# Designing a minibinder against SsaH

The target is the type III secretion system protein SsaH from Burkholderiaceae.

Target sequence: MSAVLQQEIKRLLVEAAIAAPNYGLTMPAQGLLNALPALGLDRETKALTTAMIRFGLKKPRSALNALKGIDNEDARVLRQTIVEYLEEMERKRRAWMG

Starting binder: NKIIKAILKVIIAAILSFADDGGDSGDDDGNSFGKAIKAMMKSESKDELKELVKTWRKIQEDDTYDEDDIKKLFDKITALAEKLAKAQ

Here is the predicted structure of the unmutated complex.
């Protein structure tokens, strides 16, 4: 029963970290990101979570950096999503300057 | 966003699969998360932690909570995270 609560707390902290930027809560998001190493996540899961939080904080290049060296399908999908976001932002910037 | 939600599901599934596998890696650094959470749980009420989990789930299922309630909830969640990081 204690192990179930431990996993529920880990899930809670990860879900909250990813959600905080969507609520506009930048300071909580950064605090949860700073605590992420204490959660005992495997390398790939930690990288995906870090990238998701950073992307939500409007730091797409830092999010891509978190995925460096991660070679699984989910990381490839997330990387492509971030790259497409950056390309769209560049198209909007060029249109605005024209 | 469908892709963002799909990746969140993958992250959660990875977290839950460690519990199903028994979670014991046998590493030299030991079970540091388990030690940290046990230390934190000695200073925290189990009932309060369960209530926090329940409140979080409720908010994720119901988008009608106001901003003050969300901010107060995140204050509790970040305080919990800080305790875990210090217990490492």
């Amino acid at each position: 029963m204690s192990a179930v609560l431990q996993q529920e707390i880990k899930r809670l902290l990860v879900e909250a970290a990813i959600a905080a930027p969507n609520y506009g809560l930048t300071m909580p998001a950064q605090g949860l990101l700073n605590a992420l190493p204490a959660l005992g996540l495997d390398r790939e899961t930690k990288a995906l979570t870090t990238a998701m939080i950073r992307f939500g904080l409007k730091k797409p290049r830092s999010a891509l950096n978190a995925l460096k060296g991660i070679d699984n399908e989910d990381a490839r999908v997330l990387r492509q999503t971030i790259v497409e976001y950056l390309e769209e932002m560049e198209r909007k910037r060029r249109a605005w300057m024209g | 966003n469908k892709i963002i939600k799909a990746i969140l599901k993958v992250i959660i599934a990875a977290i839950l699969s460690f519990a199903d596998d028994g979670g014991d890696s046998g590493d030299d650094d030991g079970n540091s998360f388990g030690k940290a959470i046990k230390a934190m749980m000695k200073s925290e009420s189990k009932d309060e932690l369960k209530e926090l989990v329940k409140t979080w789930r409720k908010i994720q299922e119901d988008d009608t909570y106001d901003e003050d309630d969300i901010k107060k909830l995140f204050d509790k969640i970040t305080a919990l995270a800080e305790k875990l990081a210090k217990a490492q």

All structures here, and the effects of every sequence change, are computed rather than measured.

## Mutant 1: V10T, I70L, K71D

V10T, I70L and K71D are predicted to be affinity-neutral together. On binder helix 1, Thr10 keeps valine's contact with target Asp74 and adds a hydrogen bond to it. On helix 4, Leu70 still rests against target Tyr23 and now reaches Leu25, which binder position 71 only grazes as either lysine or aspartate. The added contacts bring no clear gain, and the starting design remains the incumbent.

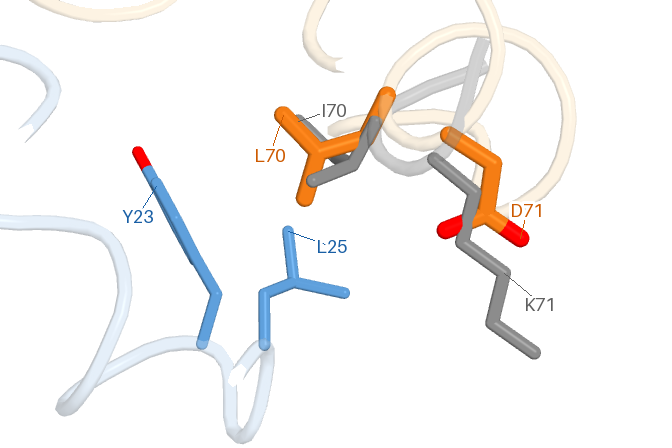
I70L and K71D beside target Tyr23 and Leu25, with old side chains in gray, new ones in orange and target residues in blue. Only one of the repeated predictions is pictured each time, with dashes for its possible hydrogen bonds; the description keeps to bonds found in a majority of the models.

## Mutant 2: F74E, T78D, A81G

When F74E, T78D and A81G enter the incumbent, predicted binding declines sharply. No reliable complex emerges. Binder Phe74 had filled a largely hydrophobic patch formed by target Ala16, Ala20, Tyr23, Leu25, Pro28 and Leu32, with Thr78 alongside. Burying carboxylates there is probably costly, and glycine may also weaken helix 4.

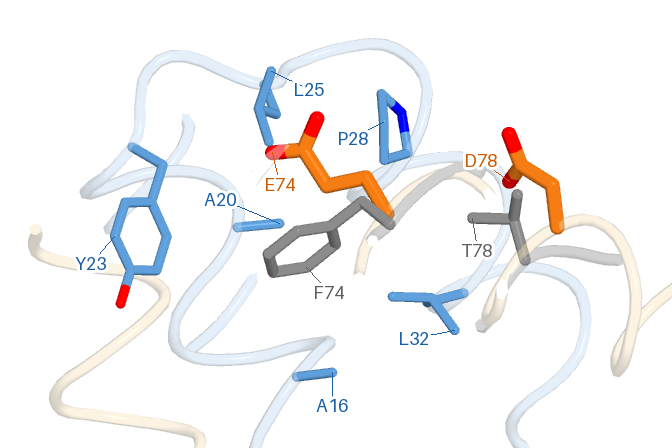
F74E and T78D laid onto the earlier pose, near target Ala16, Tyr23, Pro28 and Leu32.

## Mutant 3: I11V, T78V, L84M

For I11V, T78V and L84M, the predicted call is much worse. The shorter binder Val11 leaves target Leu48 and Thr49 and touches Ile18 instead. Val78 keeps threonine's contacts, while Met84 settles against target Leu13 and Leu39. Disturbed helix 1 packing is a plausible cause, though no substitution is tested alone.

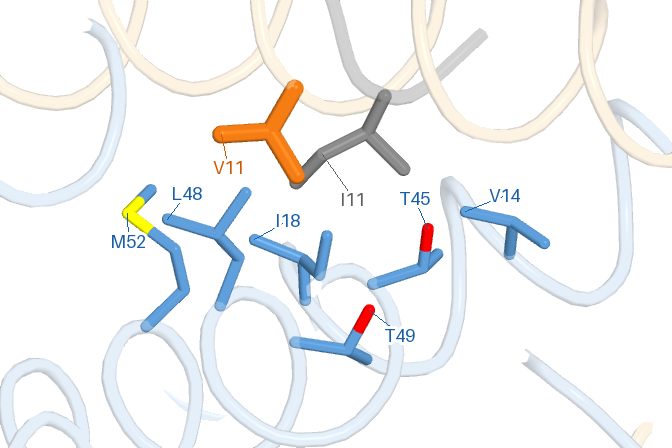
I11V with target Ile18, Leu48 and Thr49.

## Mutant 4: I3E, I11L, A14S

Introducing I3E, I11L and A14S is expected to lower binding. The pose shifts, moving binder residue 11 from target Leu48 and Thr49 to Met52, Asp74, Val77 and Leu78. Ser14 trades alanine's contact with target Thr45 for a hydrogen bond to Asp74, and Glu3 finds no lasting partner. The new contacts apparently fail to repay those lost.

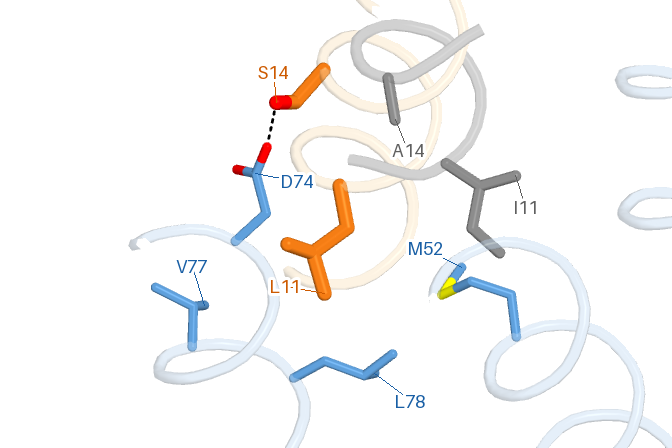
I11L and A14S near target Met52, Asp74, Val77 and Leu78, with the old binder laid onto the new pose.

## Mutant 5: I70T, F74Y, Q88L

The prediction marks I70T, F74Y and Q88L as affinity-reducing. Binder Tyr74 keeps phenylalanine's contacts and hydrogen-bonds to the backbone of target Ala16 and Ala20, while Thr70 still touches Tyr23. Leu88 loses glutamine's hydrogen bond to the backbone of target Ala38, and the salt bridge from binder Arg57 to target Glu8 disappears. Those losses may outweigh the gains, or the patch may disfavor a buried hydroxyl.

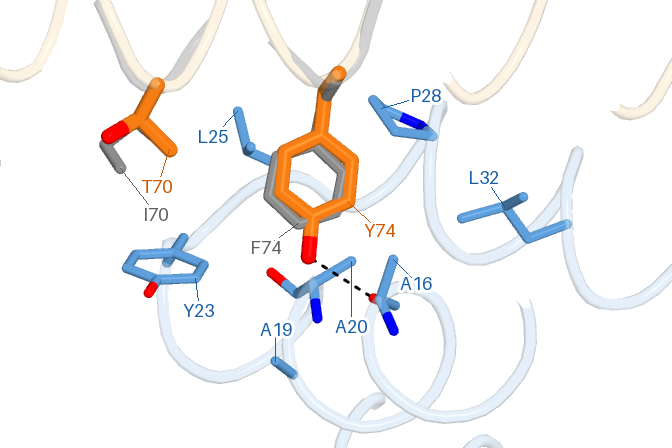
F74Y and I70T near target Ala16, Ala20 and Tyr23.

## Mutant 6: D29E, G30Q, F33Y

With D29E, G30Q and F33Y in place, predicted binding improves. On binder helix 2, Tyr33 keeps the ring's contacts with target Lys10 and Leu39, and now hydrogen-bonds to the backbone of Gln6. The loop residues Glu29 and Gln30 merely brush target Gly40. The hydroxyl is the most visible explanation, though the loop could contribute. This mutant becomes the incumbent.

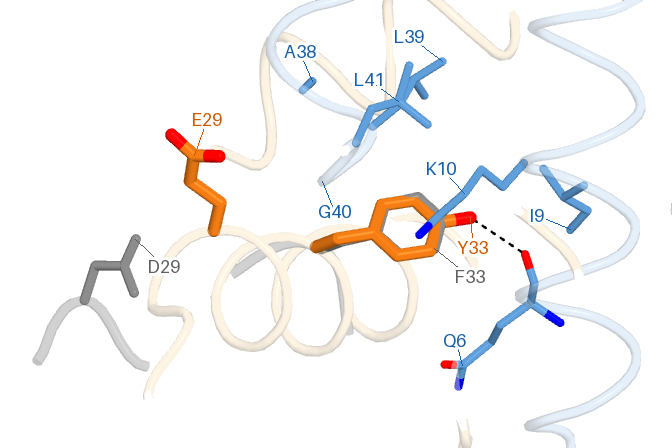
F33Y and D29E near target Gln6, Lys10, Leu39 and Gly40.

## Mutant 7: I11L, I12A, Y33F

The computed call on I11L, I12A and Y33F is much worse. Binder Phe33 gives up the hydrogen bond to target Gln6. Ala12 still touches target Arg11 but no longer reaches Glu15, and Leu11 exchanges target Thr49 for Thr45. The result fits a useful hydroxyl at position 33, but altered helix 1 packing could matter just as much.

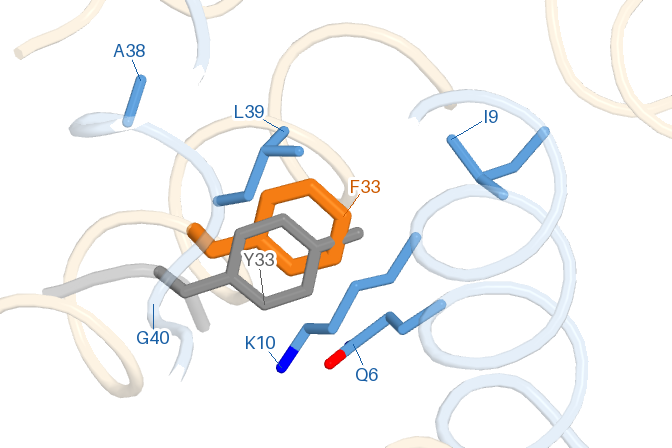
Y33F beside target Gln6, Lys10 and Leu39.

## Mutant 8: I7F, V10W, Y65H

Introducing I7F, V10W and Y65H should lower binding, according to the prediction. Binder Phe7 keeps target Met52 and swaps Asp74 for Val77 and Leu78, while Trp10 hardly reaches Asp74, where valine had sat closely. Target Tyr23 loses both its contact with binder residue 65 and its hydrogen bond from Gln60. Larger rings on helix 1 evidently do not guarantee a better fit.

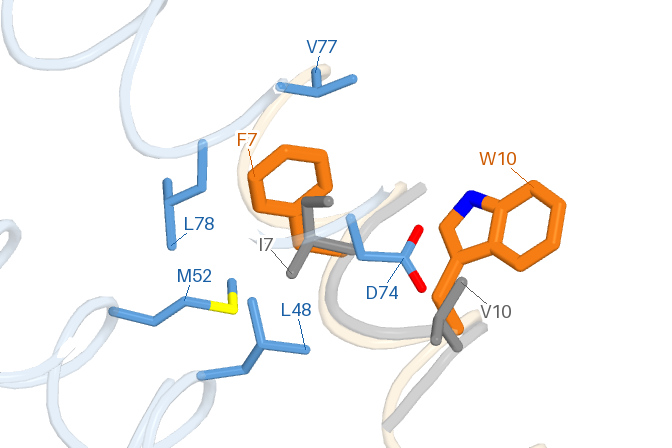
I7F and V10W near target Met52, Asp74, Val77 and Leu78.

## Mutant 9: I12V, K50E, L80M

I12V, K50E and L80M come out as affinity-neutral in the prediction. Binder Val12 preserves isoleucine's contacts with target Arg11 and Glu15. Glu50 lies against target Leu5 as lysine did, suggesting that charge matters little there. Met80 makes fuller contact with target Ile9 and adds Leu13, but other contacts slip away. The incumbent stays.

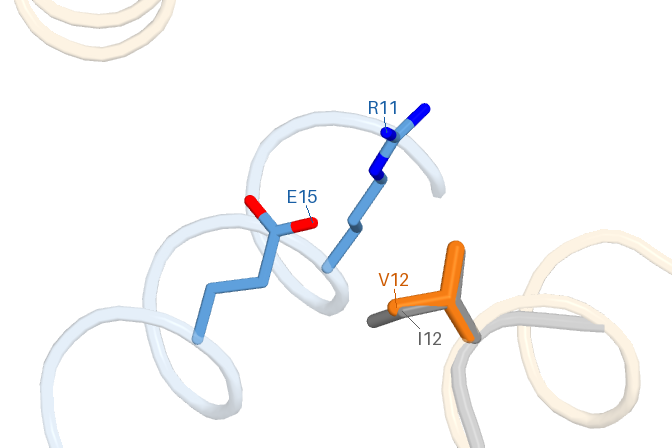
I12V against target Arg11 and Glu15.

## Mutant 10: R57Q, K71Y, F74E

Once R57Q, K71Y and F74E are introduced, modelled binding falls steeply. No trustworthy pose is found. Glutamine cannot reproduce binder Arg57's salt bridge with target Glu8, and position 71 had little contact to lose. F74E is the substitution shared with mutant 2, strengthening the suspicion that the hydrophobic patch rejects a charge.

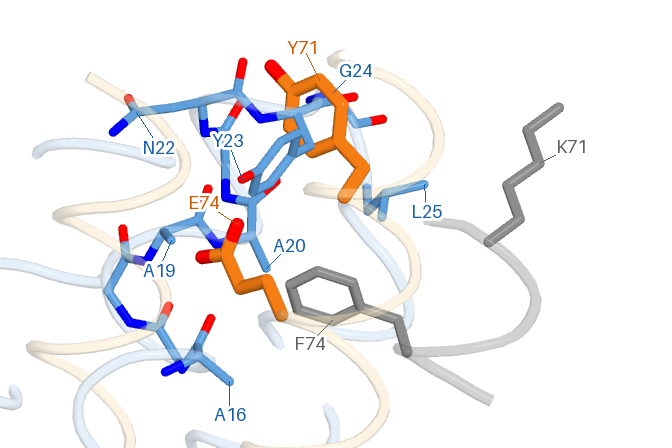
F74E and K71Y laid onto the earlier pose, near target Ala16, Ala20, Tyr23 and Leu25.

## Mutant 11: I12A, I70V, L84V

For I12A, I70V and L84V, the predicted verdict is worse. Binder Val70 keeps target Tyr23, and Val84 stays as peripheral as leucine was. Ala12 again loses target Glu15, and several other helix 1 contacts go too. Since valine was tolerated at position 12, alanine may simply be too small.

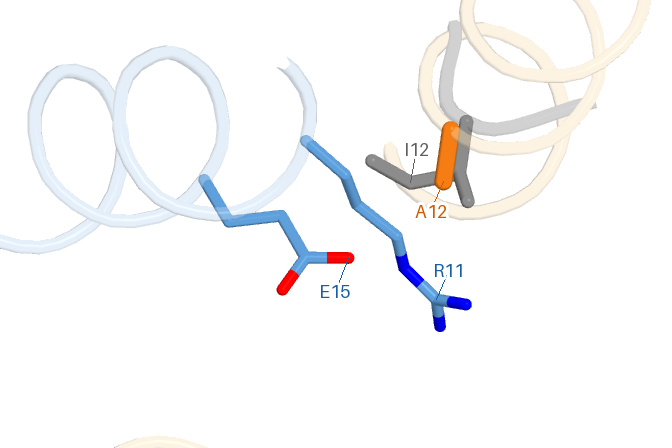
I12A beside target Arg11 and Glu15.

## Mutant 12: I12R, L52I, V53M

Making I12R, L52I and V53M is predicted to weaken binding. Binder Arg12 forms a salt bridge with target Glu15 but also sits close to target Arg11, where repulsion may cancel the benefit. On helix 3, Ile52 largely withdraws from target Leu12, while Met53 keeps Glu8 and adds Ile9.

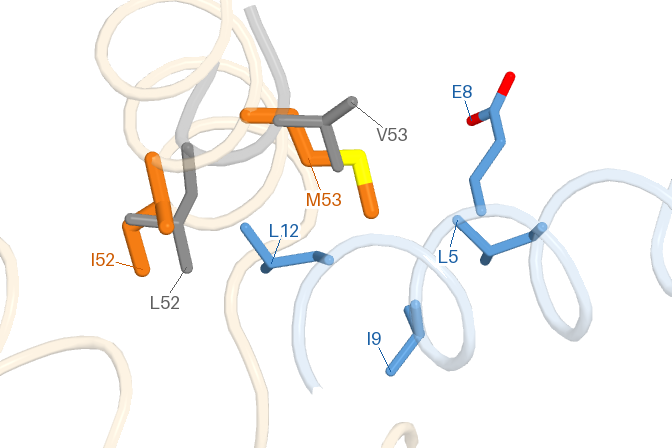
V53M and L52I near target Leu5, Glu8, Ile9 and Leu12.

## Mutant 13: I3M, A19V, G22S

The computed label for I3M, A19V and G22S is affinity-enhancing. Binder positions 19 and 22 previously had no stable target contact. Now Val19 lies against target Lys10, Arg11 and Val14, with a backbone hydrogen bond to Gln7, and Ser22 hydrogen-bonds to Lys10. Met3 has no steady partner.

Helix 1 appears to slide by about a turn: Val19 occupies much the same site as Ile15 did in the starting design, and binder Ile4 moves from target Met52 and Phe55 to Thr81 and Tyr85. The gain may come from this whole reseating. This mutant is the new incumbent.

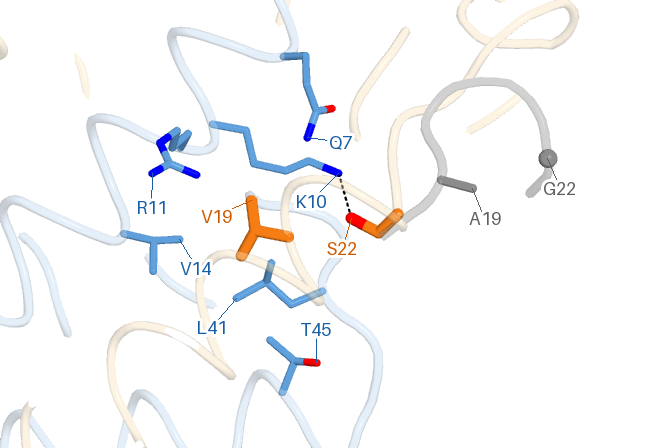
A19V and G22S near target Gln7, Lys10, Arg11 and Val14, with the old binder laid onto the new pose.

## Mutant 14: I4W, Y33D, L49V

When I4W, Y33D and L49V go into the incumbent, expected binding declines. Binder Asp33 gains a salt bridge with target Lys10 but loses tyrosine's hydrogen bonds to the backbone of Gln6 and Lys10. Val49 keeps target Ile9 but falls short of Leu5, and Trp4 adds Glu88 to isoleucine's contacts. A surface salt bridge may be poor compensation for a well-seated ring.

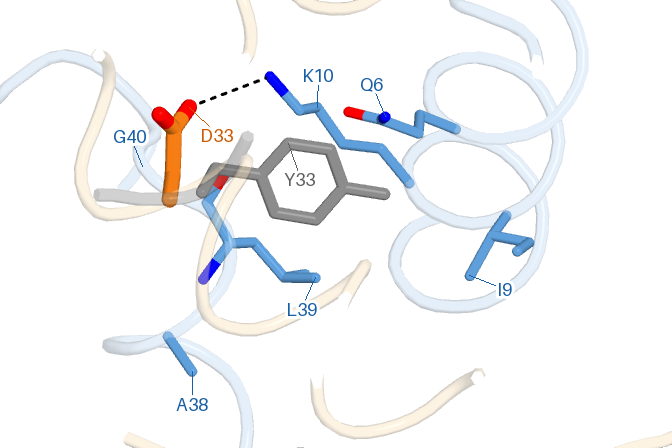
Y33D near target Gln6, Lys10, Leu39 and Gly40.

## Mutant 15: A14R, I15H, L49W

The predicted call for A14R, I15H and L49W is far worse. Binder Arg14 and His15 both engage target Asp74, through a salt bridge and a hydrogen bond respectively. However, His15 gives up target Ile18, and binder Ile4 and Ile7 leave Thr81. Trp49 trades target Leu5 for Leu12 and Leu13. The polar gains seem to come at the expense of hydrophobic fit.

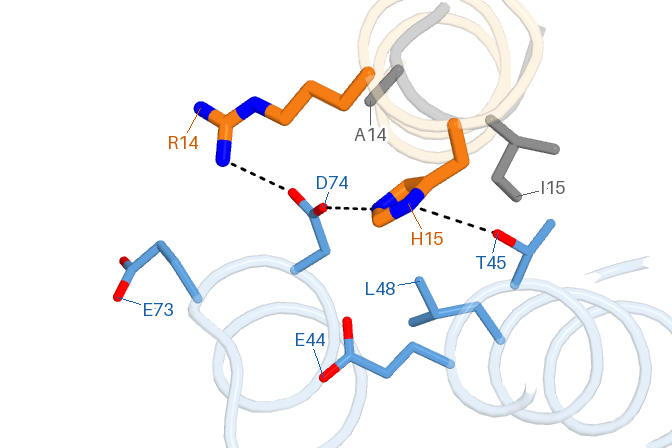
I15H and A14R near target Thr45, Leu48 and Asp74, with the old binder laid onto the new pose.

## Mutant 16: I12L, Y33I, A81K

Introducing I12L, Y33I and A81K is expected to lower binding severely. The complex cannot be placed with confidence, so explanations are tentative. Ile33 lacks tyrosine's ring and hydroxyl, and Leu12 reshapes a binder side chain that now rests on target Ile18 and Met52. Lys81 puts a long, charged chain where alanine just grazed target Leu13, Leu32 and Ala35.

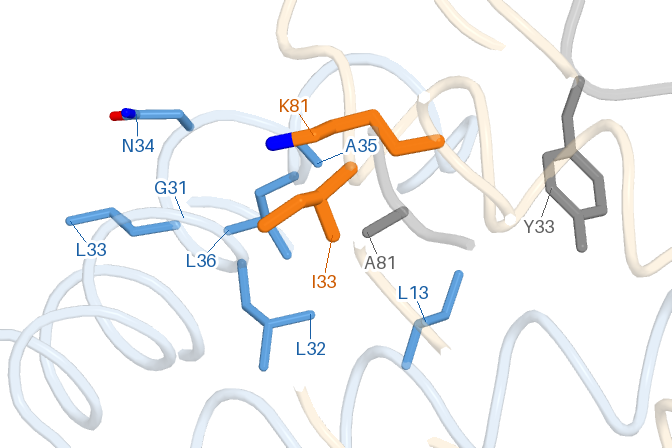
Y33I and A81K laid onto the earlier pose, with target Leu13, Leu32 and Ala35.

## Mutant 17: I15P, V53I, F74Y

I15P, V53I and F74Y are predicted to be strongly affinity-reducing. The pose shifts, and binder Pro15 loses isoleucine's contacts with target Ile18 and Leu48. Ile53 adds target Ile9, while Tyr74 again hydrogen-bonds to the target backbone but loses Pro28. Proline is the leading suspect, because it breaks the backbone hydrogen bonding within a helix.

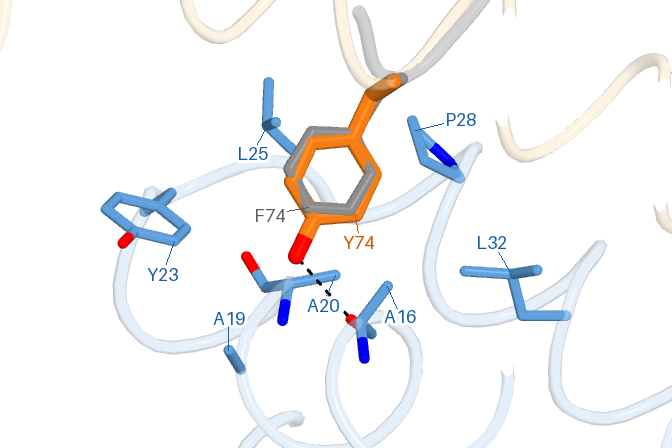
F74Y among target Ala16, Ala20, Tyr23, Pro28 and Leu32.

## What SsaH wants from a binder

The best design is mutant 13, which carries I3M, A19V, G22S, D29E, G30Q and F33Y. It has a confidently modelled interface and is predicted to bind better than the starting design.

Final binder: NKMIKAILKVIIAAILSFVDDSGDSGDDEQNSYGKAIKAMMKSESKDELKELVKTWRKIQEDDTYDEDDIKKLFDKITALAEKLAKAQ

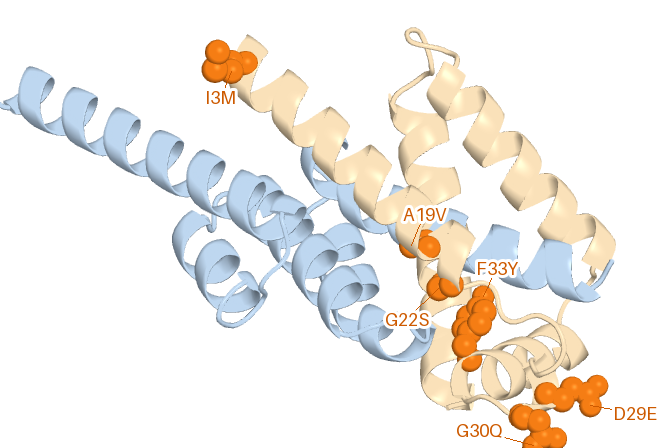
The final complex, with the target in pale blue, the binder in pale orange and side chains that differ from the start as orange spheres.

Substitutions always came in groups, so preferences at single positions are inferences. The predictions favor an unbroken helix 1 with aliphatic side chains at binder positions 4, 7, 8, 11, 12 and 15, covering the target surface around Ile18, Leu48, Met52 and Thr81. They also favor Val19 against target Val14, Ser22 bonded to target Lys10, and at position 33 a tyrosine that can both pack and hydrogen-bond to the target backbone.

On helix 4, the predictions favor keeping Phe74 in the hydrophobic patch between target Ala16 and Leu32, supported by binder Ile70, Ile77 and Thr78. On helix 3, the best design retains Leu49 against target Leu5 and Ile9, and Arg57 paired with target Glu8. Binder Trp56, which spans target Leu12 to Ala19, was never varied.

The predictions argue against charge at binder positions 74 and 81, alanine or arginine at 12, proline within helix 1, and replacing Ile11 or Tyr33. New hydrogen bonds and salt bridges look worthwhile mainly when the hydrophobic packing around them survives.